The binder covers a surface of helices and neighboring strands, mixing hydrophobic and polar side chains, on a cyclic nucleotide-binding protein from Bacteroidota.

Target: MIAQVIAYFNSICSMPAELVADLERLVEIKELKKDDFLLKAGKISNHASWILKGLVRSFYLKDTEEITTKFLWEGATVTSVYSFYSRKPGNENIVALEDTTLAMLRFDDLQYLYKNHPVFNYIGRVITEQYLYMLEIEVYNLRKQKAEDRYQFIVKHLPDLLQRVPLKYLATYLGMNLETLSRIRAKR

Starting 65-residue minibinder: SIKGFVKNYIFYVDVFLEIFADDDNDEDVKELRRLIKEFKKSKNEEEQEKIFKEIINAFQKLLKR

The predicted pose of the binder on its target:
Amino acid sequence: MIAQVIAYFNSICSMPAELVADLERLVEIKELKKDDFLLKAGKISNHASWILKGLVRSFYLKDTEEITTKFLWEGATVTSVYSFYSRKPGNENIVALEDTTLAMLRFDDLQYLYKNHPVFNYIGRVITEQYLYMLEIEVYNLRKQKAEDRYQFIVKHLPDLLQRVPLKYLATYLGMNLETLSRIRAKR
Amino acid sequence: SIKGFVKNYIFYVDVFLEIFADDDNDEDVKELRRLIKEFKKSKNEEEQEKIFKEIINAFQKLLKR
Repeated sequence: MIAQVIAYFNSICSMPAELVADLERLVEIKELKKDDFLLKAGKISNHASWILKGLVRSFYLKDTEEITTKFLWEGATVTSVYSFYSRKPGNENIVALEDTTLAMLRFDDLQYLYKNHPVFNYIGRVITEQYLYMLEIEVYNLRKQKAEDRYQFIVKHLPDLLQRVPLKYLATYLGMNLETLSRIRAKR
Repeated sequence: SIKGFVKNYIFYVDVFLEIFADDDNDEDVKELRRLIKEFKKSKNEEEQEKIFKEIINAFQKLLKR
């Protein structure tokens, strides 16, 4: 389990034995059952996480409505950015939609690794830049005027996501009501 | 699996280029697209890891400009 994320980091940049040893000591594995929360609103996000297997949904509440902000699956970095970096409670919930396995680093352990291992700073930058590209793509899709166009982006680029995500959460992610999405999906 | 991580990275680079890098004359973009196509064709895990490192380097070069 830990070996998978270490192999991934090593594929970005070869790691000295001292860094590998620290990662083996500091990386934690967490198992979530479907519907388990990784983070509840009002709690501090204490870990940067990587999905080894499974699928999670990030959302917050606006009054009584859930607003889905992200779906994340195998290979993704998972964190609540505001809460993780500010060390303060945030408004995000992160919940497993499937049985999910995570490799995790505590905030302080991450800072230790950055301070003591120059190579890990490069690896961290590459991973952070990937997260930025993901967010840029999300922003691009939010600027589309029609929710159907946002749906067609998923059909084109992420067809497997359509099979894995319950329709109700997909609707809240796309910003359309469930009945409209059901009708659009029934056409194809 | 390392394959999930690598596929996730390449997916976002590929989509990012499709949306934002719409210049057919950009040689760095052409090189990166070529490498992504080679990765997708490859069935050899060792070859895939080598191509992945080339993709990272090519994308980092593109970003430095």

All structures and binding effects here are computed, not measured. Changes are always in the binder, and each variant builds on the best design so far, the working design.

## Variant 1

Problem: Valine 15 to tyrosine and glutamate 18 to phenylalanine replace, respectively, contacts with target Ile137, Phe153 and His157 and a salt bridge to Lys156. What happens to affinity?

Solution: Predicted affinity falls. No reliable binding arrangement emerges, so crowding and lost charge pairing are only possibilities.

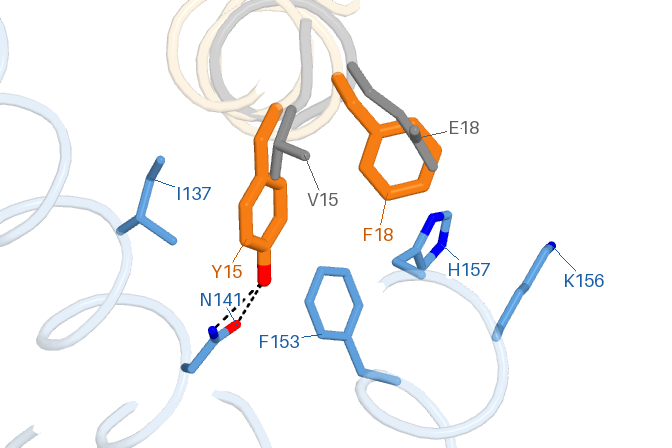
Valine 15 to tyrosine and glutamate 18 to phenylalanine (old gray, new orange), with target Phe153 and Lys156 (blue). These views use one predicted model apiece and draw its polar contacts as dashes; only those that persist from model to model count as bonds in the text.

## Variant 2

Problem: Do serine 1 to leucine, tyrosine 9 to leucine, isoleucine 19 to tryptophan and phenylalanine 52 to tryptophan weaken or strengthen binding? The originals lie by target Gln4, Val126, Tyr140 and Tyr8, respectively.

Solution: They greatly weaken predicted binding. The binder's placement is too uncertain to show why.

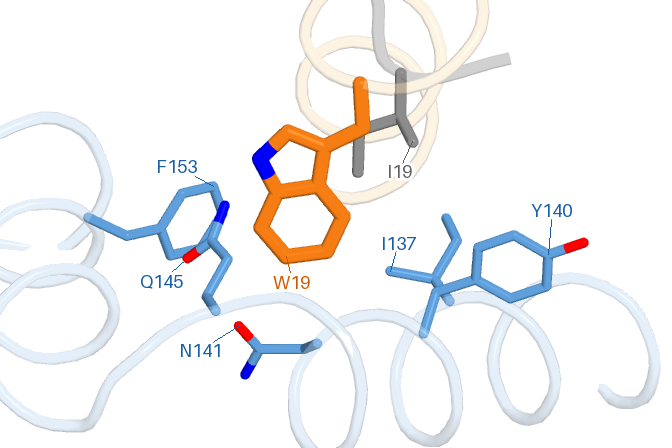
Isoleucine 19 to tryptophan, with target Ile137, Tyr140 and Phe153.

## Variant 3

Problem: Would glycine 4 to proline with glutamate 49 to tyrosine be preferred? Gly4 grazes target Glu74 and Gly75; Glu49 makes no lasting contact.

Solution: Yes, predicted binding improves, and both changes are kept. Pro4 rests on target Glu74 and may stiffen the start of helix 1, though Tyr49, off the interface, could also contribute.

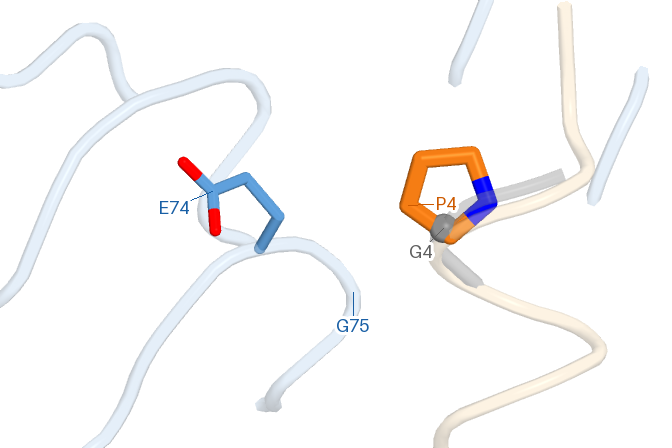
Glycine 4 to proline, with target Glu74 and Gly75.

## Variant 4

Problem: What happens to affinity with lysine 41 to alanine, on helix 2 away from the target?

Solution: Predicted affinity holds steady, probably because alanine is equally remote. Lysine stays.

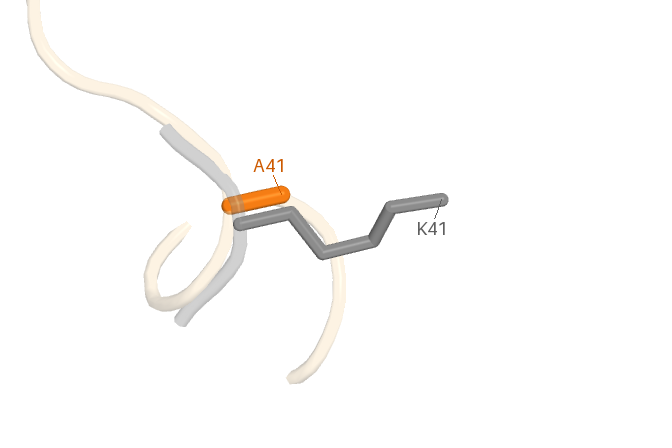
Lysine 41 to alanine, with no target residue nearby.

## Variant 5

Problem: Does lysine 53 to phenylalanine, where helix 3 brushes target Ser11, weaken or strengthen binding?

Solution: Neither; predicted binding is about the same, and lysine stays. The ring only skims target Ser11 and Ile12, likely burying little surface.

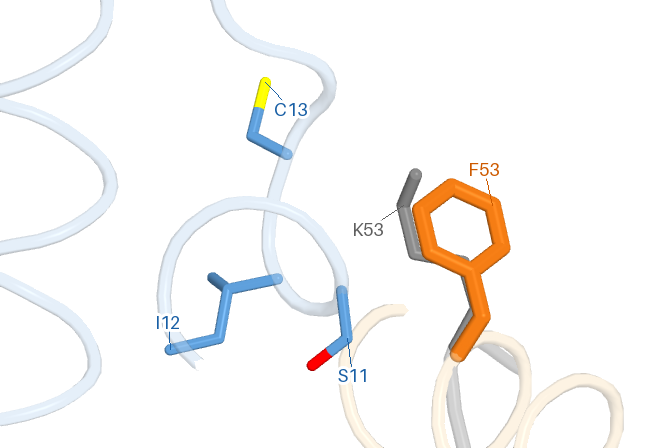
Lysine 53 to phenylalanine, with target Ser11 and Ile12.

## Variant 6

Problem: Binder Lys64, ending helix 3, has no stable target partner. Would lysine 64 to histidine be preferred?

Solution: Yes, it is predicted to bind better and joins the working design. His64 lies against target Arg125 and hydrogen-bonds to Glu129, plausibly anchoring the helix end.

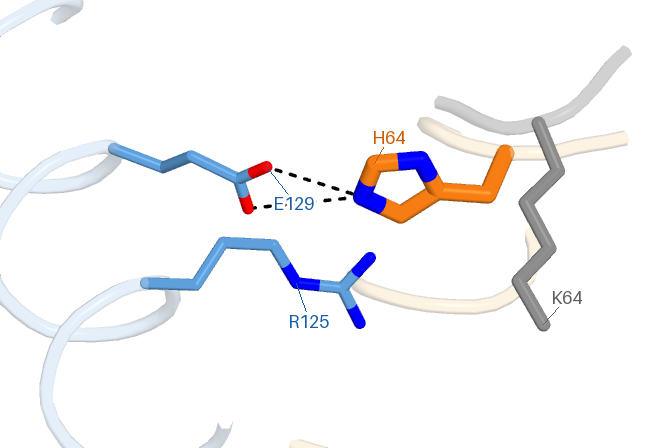
Lysine 64 to histidine, with target Arg125 and Glu129.

## Variant 7

Problem: How does affinity respond to proline 4 to leucine, phenylalanine 11 to methionine, phenylalanine 52 to leucine and isoleucine 56 to valine? The originals touch target Glu74, His157/Leu158, Ser11 and Ile12, respectively.

Solution: Predicted affinity falls sharply. Leu4 leaves target Glu74, and Met11 trades His157 for Trp73; several small losses may add up.

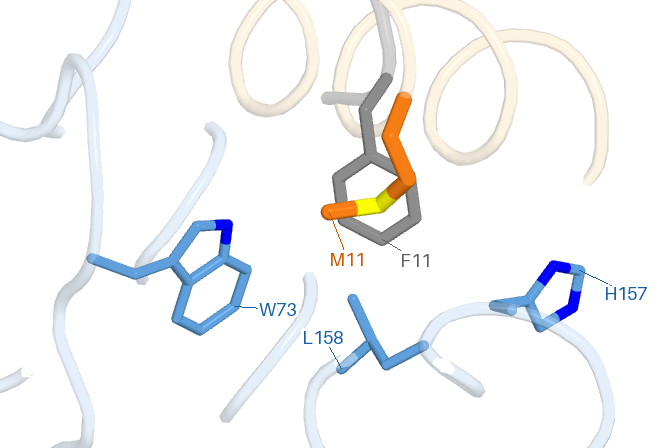
Phenylalanine 11 to methionine, with target Trp73, His157 and Leu158.

## Variant 8

Problem: Do valine 15 to phenylalanine and phenylalanine 20 to methionine weaken or strengthen binding? Val15 meets target Ile137, Phe153 and His157; Phe20 meets Glu136.

Solution: They weaken modelled binding. Met20 adds target Tyr140, but Phe15 loses His157 and binder Ile19 loses Ile137, suggesting the ring fits poorly.

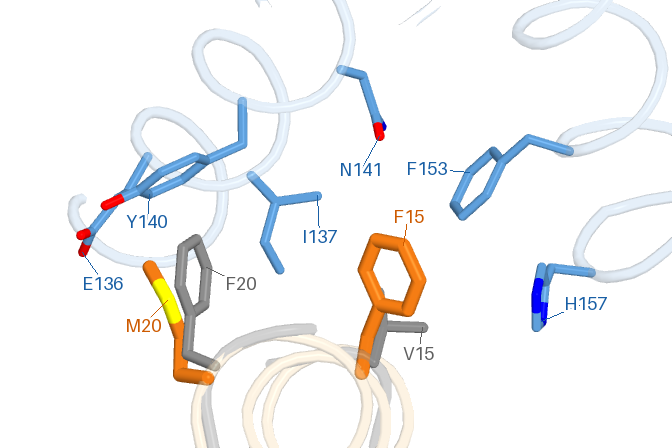
Valine 15 to phenylalanine and phenylalanine 20 to methionine, with target Ile137 and Tyr140.

## Variant 9

Problem: Would valine 13 to threonine, valine 15 to leucine, phenylalanine 59 to glutamine and leucine 63 to isoleucine be preferred? Val13 and Phe59 touch target Tyr133, Val15 occupies the Ile137 patch, and Leu63 grazes Glu129.

Solution: Yes, predicted binding is far better, and all four carry forward. Thr13 and Gln59 hydrogen-bond to target Gln130, Leu15 keeps valine's partners, and Ile63 meets Glu129 and Tyr133. Satisfying the Gln130 amide may help, but no change is isolated.

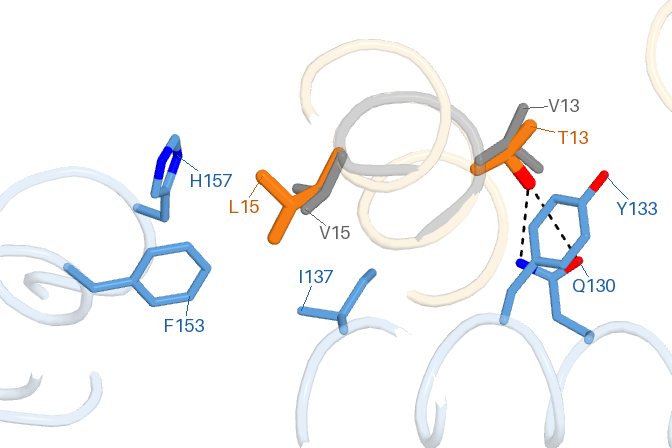
Valine 15 to leucine and valine 13 to threonine, with target Gln130 and Ile137.

## Variant 10

Problem: Binder Ile63 sits against target Glu129 and Tyr133. What happens to affinity with isoleucine 63 to tyrosine?

Solution: Computed affinity falls. Tyr63 keeps only Tyr133, perhaps being too bulky to nestle against both.

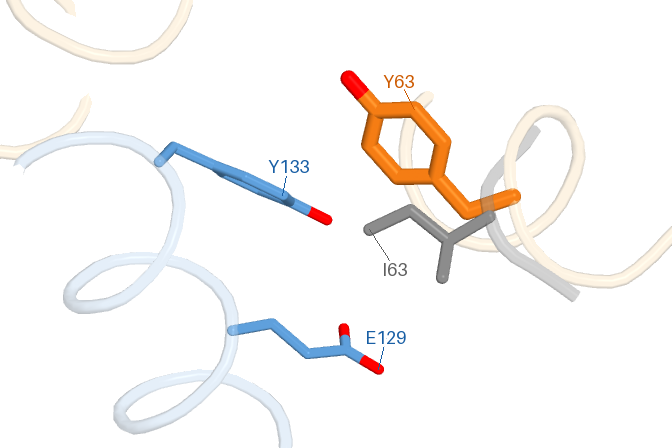
Isoleucine 63 to tyrosine, with target Glu129 and Tyr133.

## Variant 11

Problem: Do proline 4 to glutamate, tyrosine 9 to phenylalanine, isoleucine 63 to methionine and histidine 64 to arginine weaken or strengthen binding? The originals contact target Glu74, Val126/Gln130, Glu129/Tyr133 and Arg125/Glu129, respectively.

Solution: They weaken predicted binding. Only Arg64 loses its partners. Like charges may also repel, Arg64 near target Arg125 and Glu4 beside Glu74.

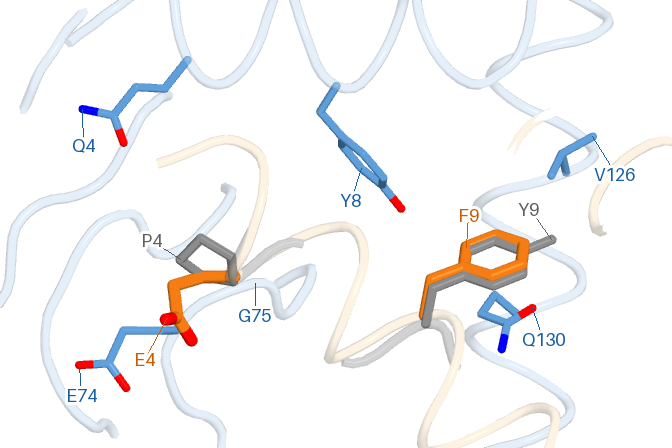
Tyrosine 9 to phenylalanine and proline 4 to glutamate, with target Glu74 and Gln130.

## Variant 12

Problem: Would tyrosine 9 to asparagine, phenylalanine 11 to leucine, glutamine 59 to phenylalanine and isoleucine 63 to leucine be preferred? Tyr9 and Gln59 engage target Gln130, Phe11 touches His157, and Ile63 touches Glu129.

Solution: No, the working design is predicted to bind far better. Asn9 misses target Val126, Leu11 misses His157, and binder positions 13 and 59 stop bonding to Gln130, probably compounding the damage.

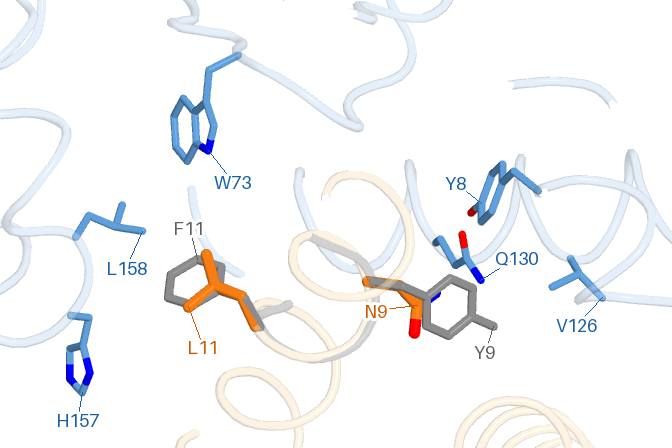
Tyrosine 9 to asparagine and phenylalanine 11 to leucine, with target Gln130 and His157.

## Variant 13

Problem: What happens to affinity with phenylalanine 5 to leucine and tyrosine 9 to serine? Phe5 sits among target Gln4, Tyr8, Trp50, Leu52 and Gly75; Tyr9 covers Val126 and Gln130.

Solution: Predicted affinity drops steeply. Leu5 loses target Gln4 and Leu52, while Ser9 bonds to Gln130 but misses Val126. Smaller side chains likely leave gaps.

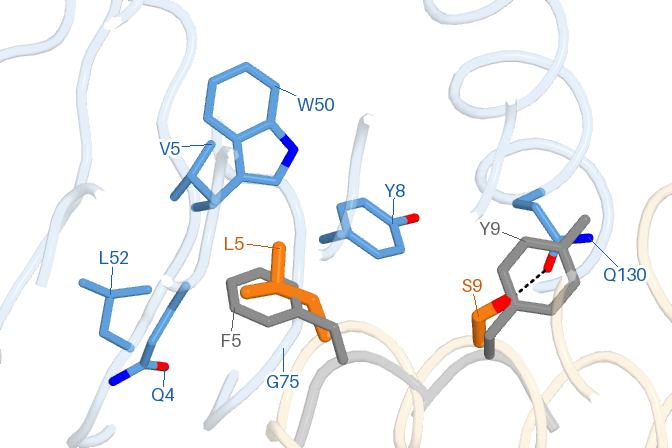
Phenylalanine 5 to leucine and tyrosine 9 to serine, with target Trp50 and Gln130.

## Variant 14

Problem: Do asparagine 8 to glycine and phenylalanine 52 to asparagine weaken or strengthen binding? The originals touch target Gly75 and Ser11, respectively.

Solution: They weaken computed binding. Both contacts disappear, and glycine may also loosen helix 1.

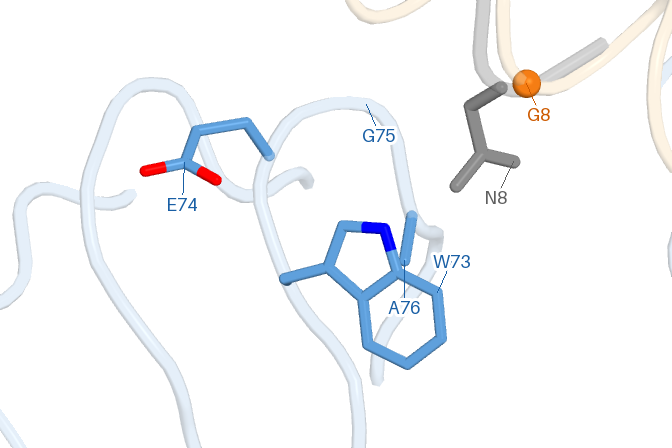
Asparagine 8 to glycine, with target Glu74 and Gly75.

## Variant 15

Problem: Would phenylalanine 5 to leucine with tyrosine 9 to glutamine be preferred? The original rings occupy the target's Trp50 pocket and Val126/Gln130 surface.

Solution: No, predictions strongly favor the working design. Gln9 hydrogen-bonds to target Tyr8 but loses Val126, and Leu5 loses Trp50. The added bond apparently cannot replace aromatic packing.

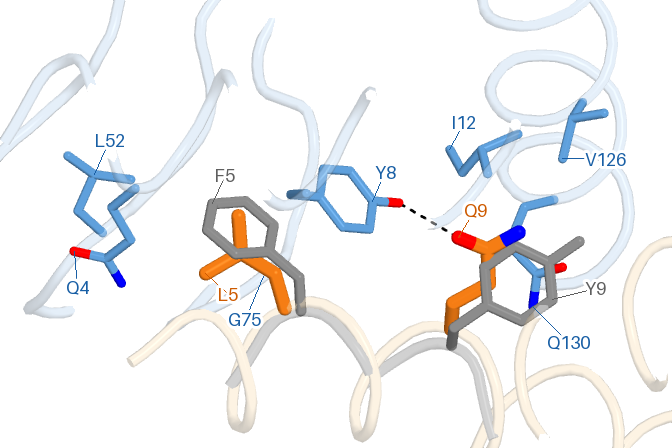
Phenylalanine 5 to leucine and tyrosine 9 to glutamine, with target Tyr8 and Val126.

## Variant 16

Problem: What happens to affinity with isoleucine 2 to valine and phenylalanine 20 to leucine? Ile2 touches target Ala7 and Tyr8; Phe20 spans Glu136, Ile137 and Tyr140.

Solution: Predicted affinity falls. Val2 keeps its partners, but Leu20 retains only Glu136, so reduced hydrophobic coverage may contribute.

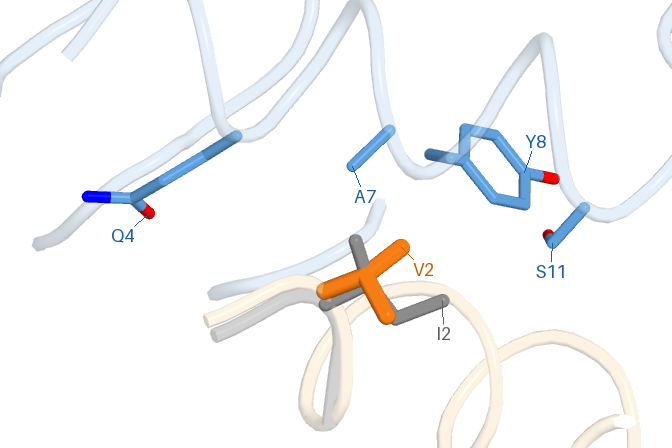
Isoleucine 2 to valine, with target Ala7 and Tyr8.

## Variant 17

Problem: Does phenylalanine 5 to tyrosine, against target Tyr8, Trp50 and Leu52, weaken or strengthen binding?

Solution: It weakens predicted binding. The ring's contacts do not explain this, since all persist and target Val5 is added. Burying a hydroxyl may be costly, and binder Ser1 loses its backbone bond to target Gln4.

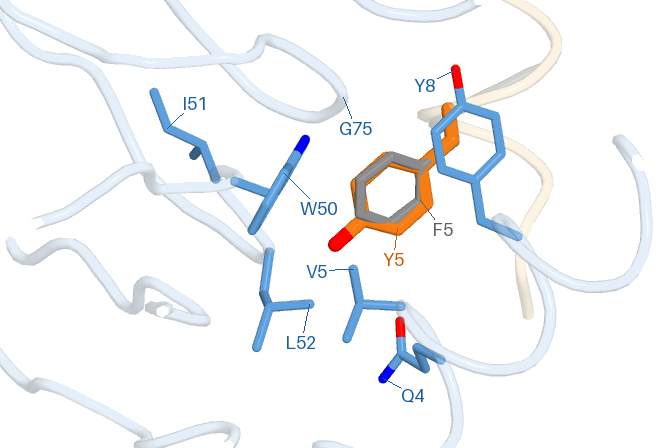
Phenylalanine 5 to tyrosine, with target Val5, Trp50 and Leu52.

## Variant 18

Problem: Would tyrosine 9 to serine, phenylalanine 11 to tyrosine, leucine 15 to lysine and isoleucine 19 to proline be preferred? Tyr9 covers target Val126, Phe11 meets His157 and Leu158, and the others share Ile137 and Phe153.

Solution: No, predicted binding is far worse. Of the four, only Lys15 keeps a firm contact, with target Ile137. Its charge probably suits this patch poorly, and proline may distort the helix.

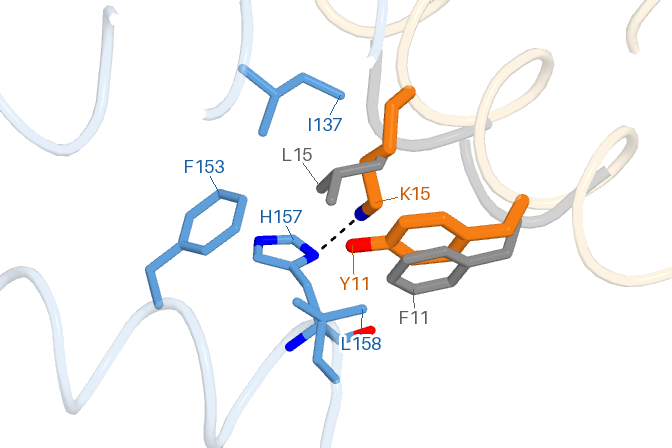
Leucine 15 to lysine and phenylalanine 11 to tyrosine, with target Ile137 and Phe153.

## What the predictions favor

Variant 9, which includes the changes from variants 3 and 6, is best overall, with a confidently modelled interface and far better predicted binding than the start.

Final design: SIKPFVKNYIFYTDLFLEIFADDDNDEDVKELRRLIKEFKKSKNEEEQYKIFKEIINAQQKLIHR

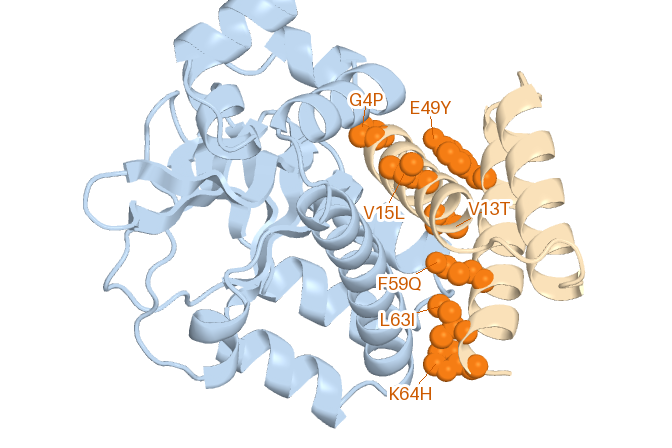
The final complex, target pale blue and binder pale orange, with changed side chains as orange spheres.

Binder helix 1 carries most of the interface. Predictions favor Phe5 in the target's Trp50 pocket, Tyr9 over Val126, Phe11 against His157 and Leu158, and aliphatic Leu15 and Ile19 with aromatic Phe20 around Ile137. Binder Pro4 meets target Glu74, and Glu18 pairs with Lys156.

At the target's polar patch, they favor binder Thr13 and Gln59 bonding to Gln130, with Ile63 and His64 beside Glu129. Among interface positions, only 5, 53, 63 and 64 are changed alone, so the other preferences are less certain.

Predictions discourage tyrosine at binder positions 5 or 63 and, in combination with other changes, smaller side chains at 5, 9, 11 or 20, rings or lysine at 15, and proline at 19.